Reading a Binder Interface Edit by Edit: A Minibinder Against a DUF2023 Domain-Containing Protein

The target is a DUF2023 domain-containing protein from Bacteroidales, and the sequence shown may be one domain of it: MSAEEFSRYDSMKLFLHQIYEFQKGVRSLVLCTMCRTCASLLSERLERLGIAYRIQSVTDSKVNLYFGNRMCLETVATFIHKPLNELSAEEDFMLGAMLGYDIAGQCERYCKRKSPGVSSEQAAVN
The binder is a 63-residue minibinder, and its starting sequence is: EEIEMDVFPLSFYDNGKPRIILVIYKYKEKGIITIETSIFILDKNGNIIKKTYYEKEYPEEKQ

Co-folded model of the target and the binder:
Amino acid sequence: MSAEEFSRYDSMKLFLHQIYEFQKGVRSLVLCTMCRTCASLLSERLERLGIAYRIQSVTDSKVNLYFGNRMCLETVATFIHKPLNELSAEEDFMLGAMLGYDIAGQCERYCKRKSPGVSSEQAAVN
Amino acid sequence: EEIEMDVFPLSFYDNGKPRIILVIYKYKEKGIITIETSIFILDKNGNIIKKTYYEKEYPEEKQ
């Protein structure tokens, strides 16, 4: 078994921790990037657990697996047809909020995209 | 509530991608040990084309 194959299975163990966090209510939406084979195995696990999920192709060998709250996934579905680097500022903010990223950081990121020249002077106050 | 996962590729296509994979989940919940065993048959793109599932529960008991 190659080092690359071994690395893939380590990623699957990390995924189990993400499922655990979702089940405990710590997270409402999880996004994991993985190979297609790993995504197939893990989506089957999610199906058995009754957890909603969606898959977005990234490259020939990599996919994004989203899982979590059904309404979060419906929100993601409105923009999942776009690569993540092509999301609008609003879409990017919604995704970051759903993923549980720091809200202050997400607001700063949003404001910089809407008004690039203003946000850096405001940050200097602290 | 520790969960263990073991993944065993059992068969491969000529290009080195897995064809048959055995996955075992083992966990304990409220004194019951559950073992979930799945065998997946995959196509060359990594999609599951067939699966078999078995689950067995045991008391967590040395006796």
């Amino acid at each position: 078994m190659s080092a690359e194959e071994f690395s893939r299975y380590d990623s699957m163990k990390l995924f189990l921790h993400q499922i655990y966090e979702f089940q405990k209510g710590v997270r409402s939406l999880v996004l994991c990037t993985m190979c297609r084979t790993c995504a197939s195995l893990l989506s089957e696990r999610l199906e058995r657990l009754g957890i909603a999920y969606r898959i977005q192709s990234v490259t020939d060998s990599k996919v994004n697996l989203y899982f979590g709250n059904r309404m979060c996934l419906e929100t993601v579905a409105t923009f999942i047809h776009k690569p993540l680097n092509e999301l609008s500022a609003e879409e990017d903010f919604m995704l970051g909020a759903m993923l549980g990223y720091d809200i202050a950081g997400q607001c700063e990121r949003y404001c910089k995209r809407k008004s690039p020249g203003v946000s850096s002077e405001q940050a200097a106050v602290n | 509530e520790e969960i263990e996962m073991d993944v065993f590729p059992l068969s491969f296509y000529d290009n080195g991608k897995p064809r048959i994979i055995l996955v075992i989940y083992k966990y304990k919940e409220k004194g019951i040990i559950t073992i979930e065993t799945s065998i997946f048959i995959l196509d060359k793109n990594g999609n599951i084309i067939k699966k078999t599932y078995y689950e067995k529960e045991y008391p967590e008991e040395k006796q």

The site lies on helices of the target and mixes three kinds of surface. Target Tyr9, Met12, Leu16 and Leu41 offer greasy or aromatic contact. Target Arg8, Lys13, Arg36, Arg45 and Arg48 are positively charged, and target Glu4, Glu5 and Glu44 are negative. The starting binder meets this surface mostly with β-strands. On its first strand, Met5 rests against target Met12, Lys13 and Leu16, while Val7 and Pro9 lean on target Tyr9. On the second, Ile21 meets target Leu41, and Tyr25 covers target Leu16 and Arg45. The third brings Glu36 to target Arg45 as a salt bridge and Phe40 to target Leu41 and Glu44. In the loop that follows, the backbone of Gly46 hydrogen-bonds to target Ser40, and Ile48 sits against target Ser40 and Glu44. On the last strand, Lys51 pairs with target Glu44, and Tyr53 lies on target Arg48.

Every structure here is a model and every effect on binding is a computed estimate; none has been tested at the bench. Each step applies its edits to the parent sequence, the best design so far.

The first step puts isoleucine in place of Val7, aspartate in place of Asn45 and tryptophan in place of Tyr53. Val7 touches target Tyr9, Asn45 only grazes target Arg36, and Tyr53 covers target Arg48. Together the edits are predicted to weaken binding, so the parent sequence stays. Ile7 now meets target Met12 instead of Tyr9, while Asp45 and Trp53 keep their predecessors' partners. The shift at position 7 may contribute, since a contact with an aromatic ring is given up, but the three edits cannot be separated.

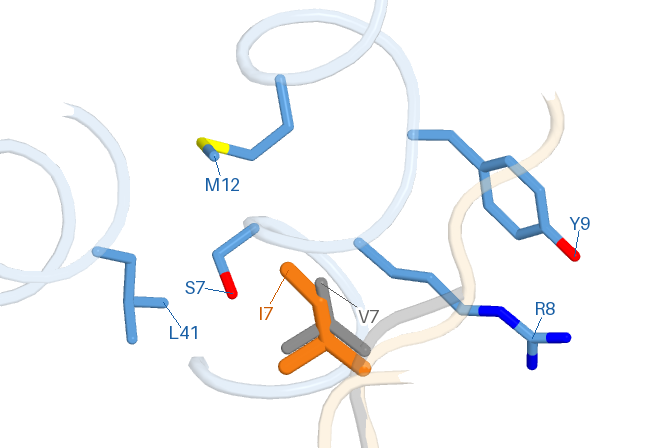
Isoleucine in place of Val7, with the old side chain in gray, the new one in orange and target Ser7, Arg8, Tyr9, Met12 and Leu41 in blue. Throughout, dashed lines are the polar contacts of just the one model drawn; the text follows the consensus of the predictions, so the two can differ.

The next step places leucine in place of Tyr25, methionine in place of Ile48 and proline in place of Tyr53. In the parent, Tyr25 spans target Leu16 and Arg45, Ile48 meets target Ser40 and Glu44, and Tyr53 covers target Arg48. Predicted affinity decreases sharply, and the parent sequence is kept. The model no longer settles on a reliable placement, so no new contacts can be read. One likely factor is that two aromatic rings beside arginines disappear at once.

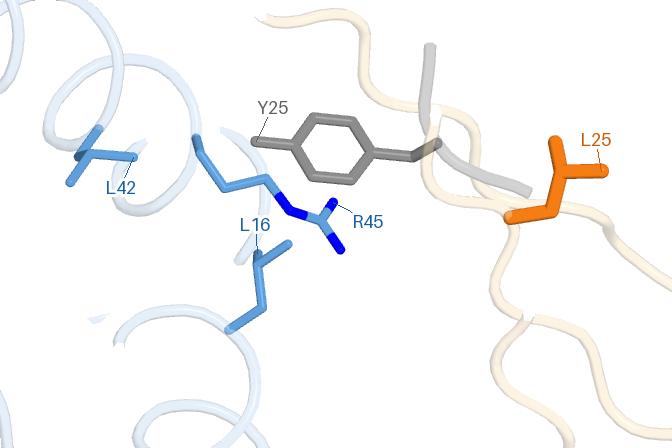
Leucine in place of Tyr25, near target Leu16, Leu42 and Arg45.

Now glutamate goes in place of Ile48 and histidine in place of Tyr53. Ile48 lies against target Ser40 and Glu44, and Tyr53 against target Arg48. This pair is predicted to weaken binding by a large margin, and the parent sequence is unchanged. The binder's position on the target becomes uncertain. A plausible reason is charge: Glu48 would bring a negative group toward target Glu44, which is also negative.

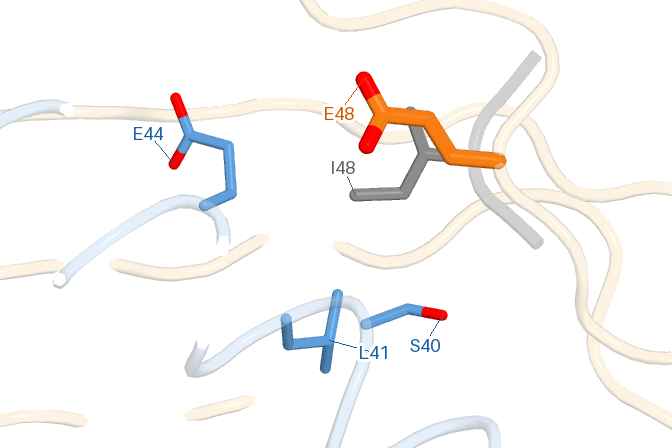
Glutamate in place of Ile48, laid onto the parent's pose, with target Ser40, Leu41 and Glu44.

This step sets tryptophan in place of Tyr27, valine in place of Leu42 and phenylalanine in place of Tyr53. Tyr27 makes slight contact with target Arg45, Leu42 slight contact with target Thr37, and Tyr53 a fuller one with target Arg48. Predicted affinity decreases, though not drastically, and the parent sequence remains. Phe53 still covers target Arg48, and Glu36 even gains a salt bridge to that arginine, but Trp27 and Val42 hold no lasting contact. Those small losses may matter, as may the missing hydroxyl on Phe53; the step does not say which.

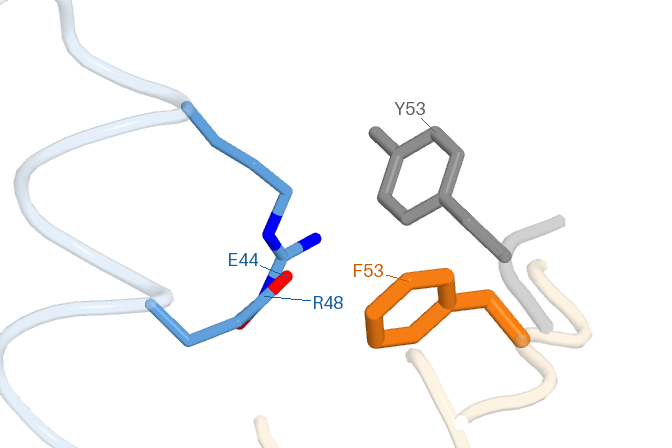
Phenylalanine in place of Tyr53, beside target Glu44 and Arg48.

Here glutamate stands in place of Pro9, methionine in place of Phe12 and alanine in place of Lys51. Pro9 touches target Met1 and Tyr9, Phe12 brushes target Glu5, and Lys51 forms a salt bridge with target Glu44 while sitting near the like-charged Arg48. The combination is predicted to weaken binding greatly, so the parent sequence carries on. The modeled pose is too uncertain to give contacts. Alanine cannot replace the charge pairing of Lys51, which is a likely part of the loss.

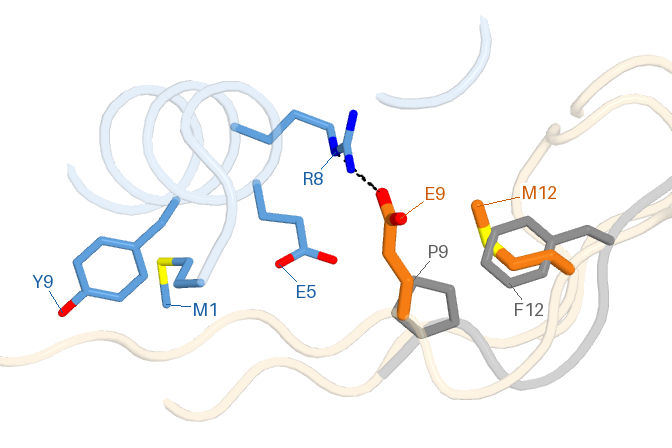
Glutamate in place of Pro9 and methionine in place of Phe12, near target Met1, Glu5, Arg8 and Tyr9.

Two charges are reversed next: arginine in place of Glu36 and glutamate in place of Lys51. Glu36 pairs with target Arg45, and Lys51 with target Glu44. By prediction, binding suffers badly, and the parent sequence holds. No dependable arrangement emerges. The inference is fairly direct: each edit sets a charge against its like, positive toward target Arg45 and negative toward target Glu44, where the parent has attraction.

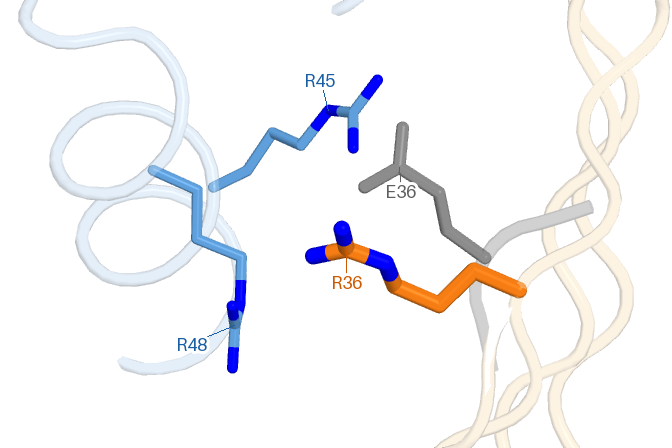
Arginine in place of Glu36, laid onto the parent's pose, with target Arg45 and Arg48.

Three contact positions change in this step, with glutamine in place of Tyr25, phenylalanine in place of Ile48 and glutamate in place of Tyr53. The parent residues touch target Leu16 and Arg45, target Ser40 and Glu44, and target Arg48, respectively. Predicted affinity decreases by a wide margin; the parent sequence does not change. The model cannot place the variant with confidence. Glu53 has the opposite charge to target Arg48, yet that possible attraction does not rescue the set. Glutamine's lack of a ring to cover target Leu16 may be one cause.

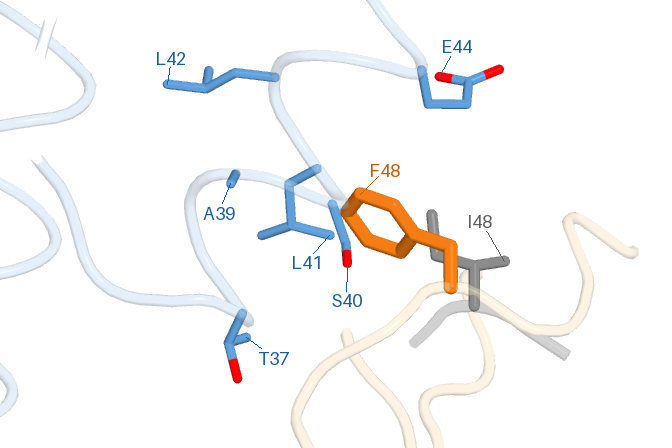
Phenylalanine in place of Ile48, laid onto the parent's pose, with target Thr37, Ala39, Ser40, Leu41, Leu42 and Glu44.

The following edits all exchange one greasy residue for another: isoleucine in place of Met5, valine in place of Leu42 and valine in place of Ile48. Met5 rests on target Met12, Lys13 and Leu16, Leu42 brushes target Thr37, and Ile48 meets target Ser40 and Glu44. Even so, the step is predicted to weaken binding strongly, and the parent sequence stands. Its contacts cannot be read reliably. Polarity is unchanged, so shape and size are the likelier issue; Met5 in particular is long and flexible, while isoleucine is shorter and branched.

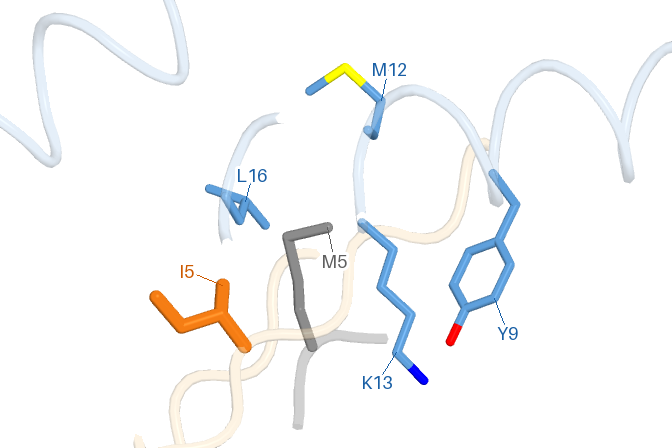
Isoleucine in place of Met5, near target Tyr9, Met12, Lys13 and Leu16.

Next come aspartate in place of Glu36, tryptophan in place of Phe40 and proline in place of Gly46. Glu36 makes the salt bridge to target Arg45, Phe40 packs against target Leu41 and Glu44, and Gly46 hydrogen-bonds through its backbone to target Ser40. A steep drop in predicted affinity follows, leaving the parent sequence in place. The pose is unresolved. Aspartate keeps the charge but is shorter, tryptophan is bulkier, and proline alters the backbone itself, so any of the three could disturb its contact.

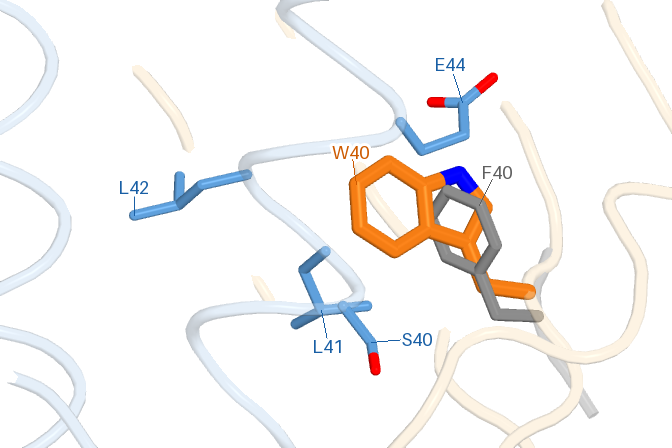
Tryptophan in place of Phe40, laid onto the parent's pose, with target Ser40, Leu41, Leu42 and Glu44.

This step has arginine in place of Glu36, valine in place of Ser38 and arginine in place of Tyr53. Glu36 pairs with target Arg45, Ser38 makes a faint contact with target Arg48, and Tyr53 covers that same arginine. The edits are predicted to weaken binding severely, and the parent sequence is retained. The model finds no trustworthy placement. Two new arginines near target Arg45 and Arg48 would crowd positive charge together, a likely source of repulsion.

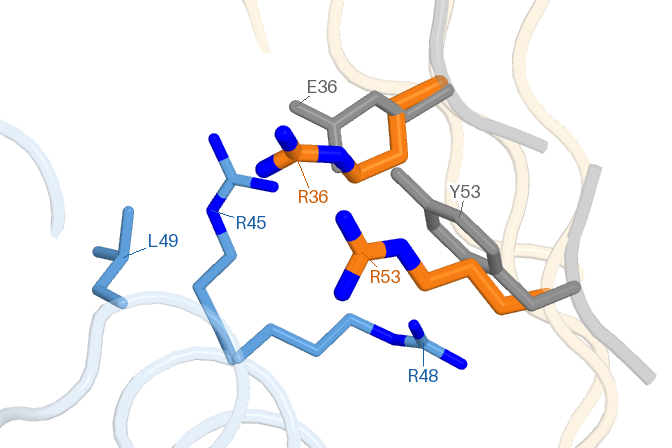
Arginine in place of Glu36 and in place of Tyr53, laid onto the parent's pose, with target Arg45, Arg48 and Leu49.

Glutamate now takes the place of Met5, phenylalanine the place of Pro9 and tyrosine the place of Ile21. Met5 lies on target Met12, Lys13 and Leu16, Pro9 on target Met1 and Tyr9, and Ile21 on target Leu41. Predicted affinity falls far below that of the parent sequence, which is kept. Contacts are again unreadable. A charged Glu5 suits target Lys13 in principle but not the greasy Met12 and Leu16, and that mismatch is a reasonable suspect.

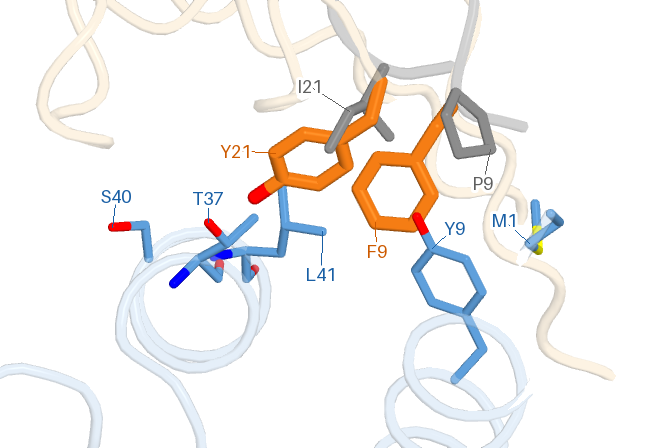
Phenylalanine in place of Pro9 and tyrosine in place of Ile21, laid onto the parent's pose, with target Met1, Tyr9, Thr37, Ser40 and Leu41.

Two edits follow, arginine in place of Pro9 and histidine in place of Tyr25. Pro9 touches target Met1 and Tyr9; Tyr25 touches target Leu16 and Arg45. Binding is predicted to weaken a great deal, with the parent sequence again unchanged. The complex has no well-defined model. Histidine is aromatic but smaller and more polar than tyrosine, so it may cover target Leu16 less well.

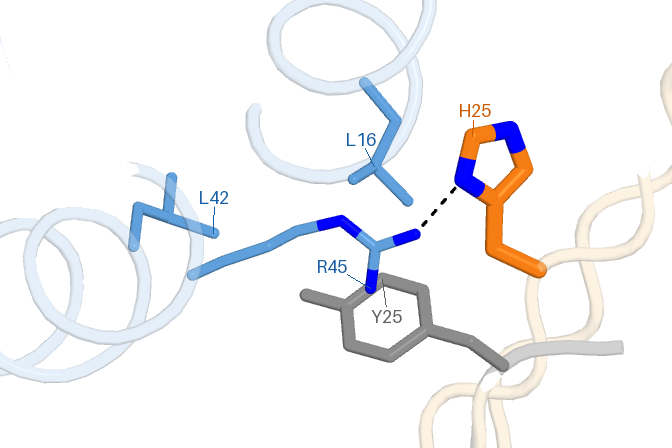
Histidine in place of Tyr25, beside target Leu16, Leu42 and Arg45.

This time arginine is in place of Phe12, leucine in place of Phe40 and glutamate in place of Tyr53. Phe12 lightly touches target Glu5, Phe40 packs against target Leu41 and Glu44, and Tyr53 lies on target Arg48. Predicted affinity decreases heavily, and the parent sequence persists. The model is unsure where the binder sits. Arg12 and Glu53 each face an opposite charge, so charge alone does not account for the result; the loss of two or three aromatic rings may.

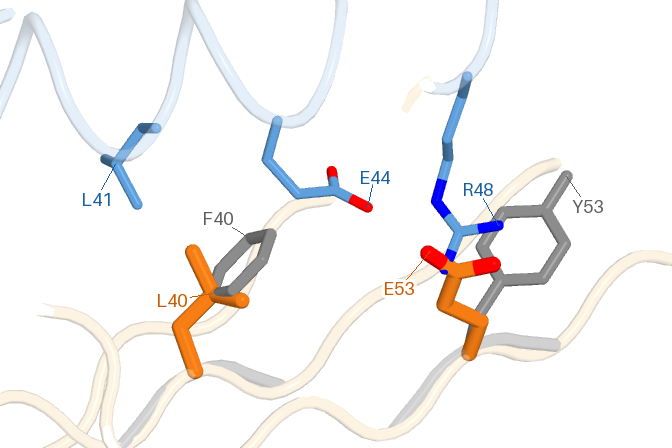
Leucine in place of Phe40 and glutamate in place of Tyr53, laid onto the parent's pose, with target Leu41, Glu44 and Arg48.

Leucine in place of Val7 and glutamate in place of Lys17 make up the next step. Val7 packs against target Tyr9, while Lys17, in a loop, has no stable partner. Together they are predicted to strengthen binding, and both edits enter the parent sequence. Leu7 keeps target Tyr9, Glu17 forms a salt bridge with target Arg8, and Ile21's contact with target Leu41 thins. Replacing a positive side chain with a negative one near target Arg8 is a likely help, though Leu7 may share the credit.

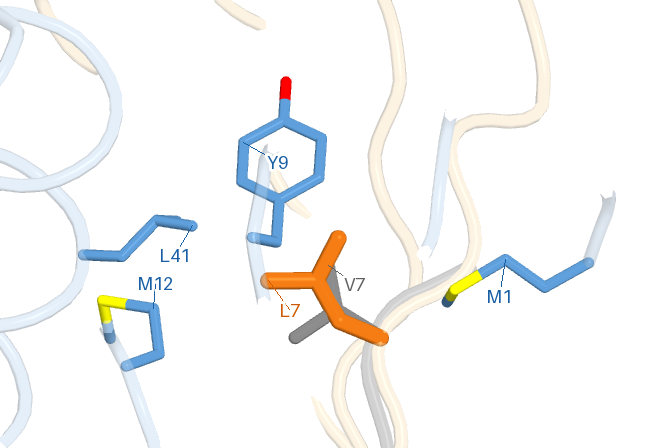
Leucine in place of Val7, near target Met1, Tyr9, Met12 and Leu41.

On this new parent, methionine goes in place of Leu7, leucine in place of Ile21 and aspartate in place of Leu42. Leu7 packs on target Tyr9, Ile21 lightly touches target Tyr9, Thr37 and Leu41, and Leu42 grazes target Thr37. The outcome is a large predicted loss of affinity, and the parent sequence stays. No firm pose remains to inspect. Asp42 swaps a greasy side chain for a charged one, which may be the most disruptive of three inseparable edits.

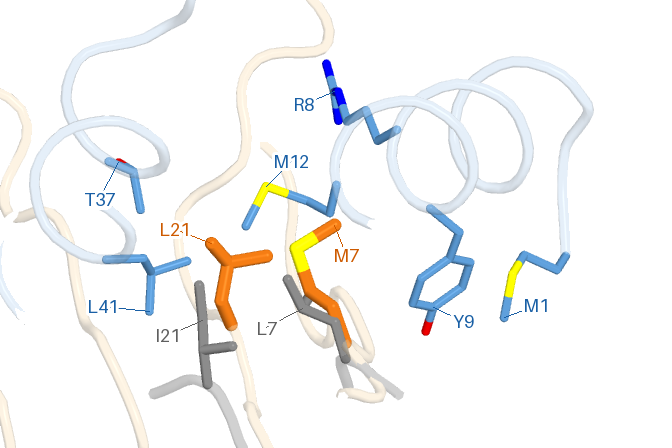
Methionine in place of Leu7 and leucine in place of Ile21, near target Met1, Arg8, Tyr9, Met12, Thr37 and Leu41.

Asparagine in place of Ser38 and lysine in place of Tyr54 come next. Neither parent residue holds a steady contact with the target. The pair is nonetheless predicted to weaken binding markedly, so the parent sequence is kept. The variant's pose is not reliable, and the parent's contacts do not explain why.

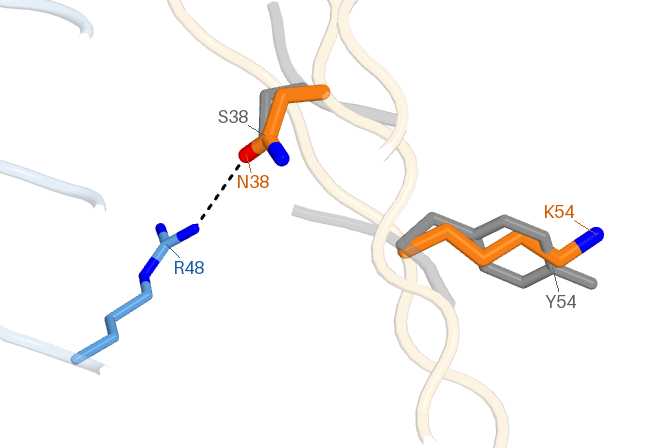
Asparagine in place of Ser38 and lysine in place of Tyr54, near target Arg48.

Now glycine is placed in place of Glu1 and proline in place of Lys28. Glu1 only skims target Tyr20, and Lys28, on the second strand, touches nothing steadily. Predicted affinity drops far, and the parent sequence goes on. Gly1 keeps its light touch, Pro28 gains none, and Tyr53 even adds a hydrogen bond to target Arg48. The contacts therefore do not explain the loss; proline often disturbs β-strands, which is one possibility.

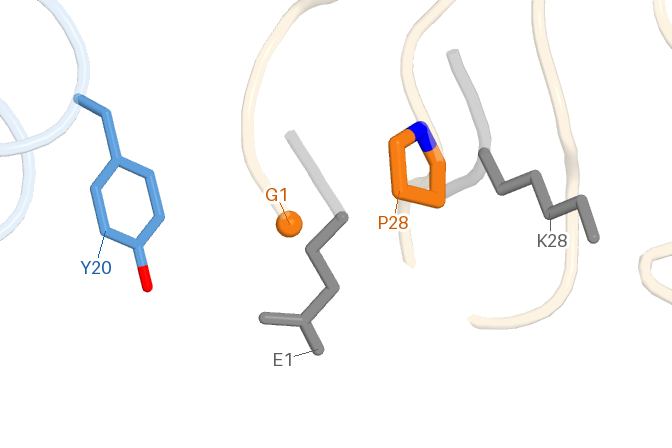
Glycine in place of Glu1 and proline in place of Lys28, with target Tyr20.

The last step combines glycine in place of Glu1, proline in place of Ile3 and asparagine in place of Ser38. Glu1 skims target Tyr20, Ile3 lightly touches target Arg45, and Ser38 has no steady partner. This set is predicted to strengthen binding, and all three edits are carried forward. Pro3 reaches target Tyr20 as well as Arg45, Asn38 lightly meets target Glu44 and Arg48, Leu7 adds target Met12, and Pro9 packs on target Glu5. Glu17, however, trades its salt bridge with target Arg8 for a spot near the like-charged Glu4. The added contacts may outweigh that loss, but no single edit can claim the gain.

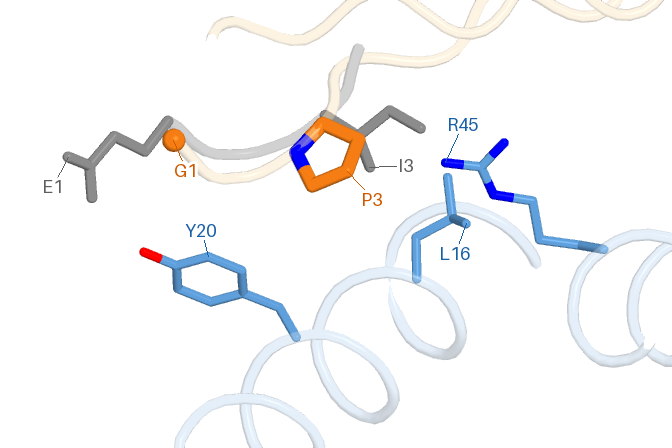
Proline in place of Ile3 and glycine in place of Glu1, near target Leu16, Tyr20 and Arg45.

The best design by prediction carries five edits, at positions 1, 3, 7, 17 and 38, and its predicted gain over the start is large: GEPEMDLFPLSFYDNGEPRIILVIYKYKEKGIITIETNIFILDKNGNIIKKTYYEKEYPEEKQ

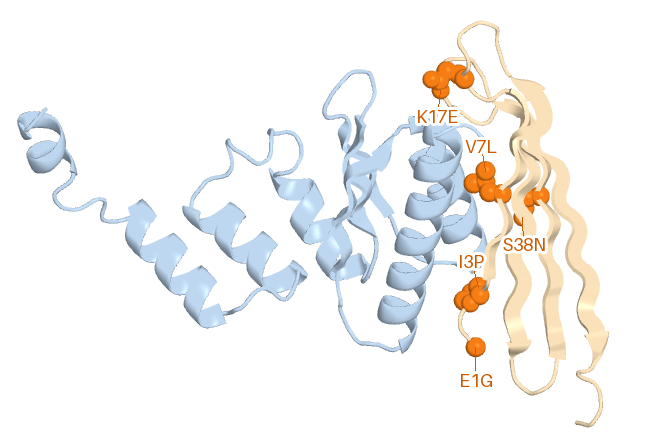
The whole final complex, with the target in pale blue, the binder in pale orange and the side chains that differ from the start as orange spheres.

What does this target want from a binder? The predictions favor greasy side chains on the first strand, with Met5 and Leu7 against target Tyr9, Met12 and Leu16. Leucine at position 7 appears in the improved designs; isoleucine and methionine there appear only in weaker sets. They favor aromatic residues at 25, 40 and 53, with tyrosine at 25 covering target Leu16 and Arg45, phenylalanine at 40 on target Leu41 and Glu44, and tyrosine at 53 on target Arg48. At 53, other aromatics kept the contact but came in weaker sets. Charges should oppose the target's: Glu36 for target Arg45, Lys51 for target Glu44. Gly46 and Ile48 are best left alone, since every set that changed them did worse.

Positions at the edge are freer. Glycine at 1 and asparagine at 38 each occur in both a weaker and a stronger set, so their value depends on their companions. Glutamate at 17 came in with a gain, yet its salt bridge did not last. What to avoid, as far as these predictions go, is like charge against target Arg45 or Glu44, and several changes at once among the core contacts. Because nearly all the edits came in groups, these are leanings to test one residue at a time.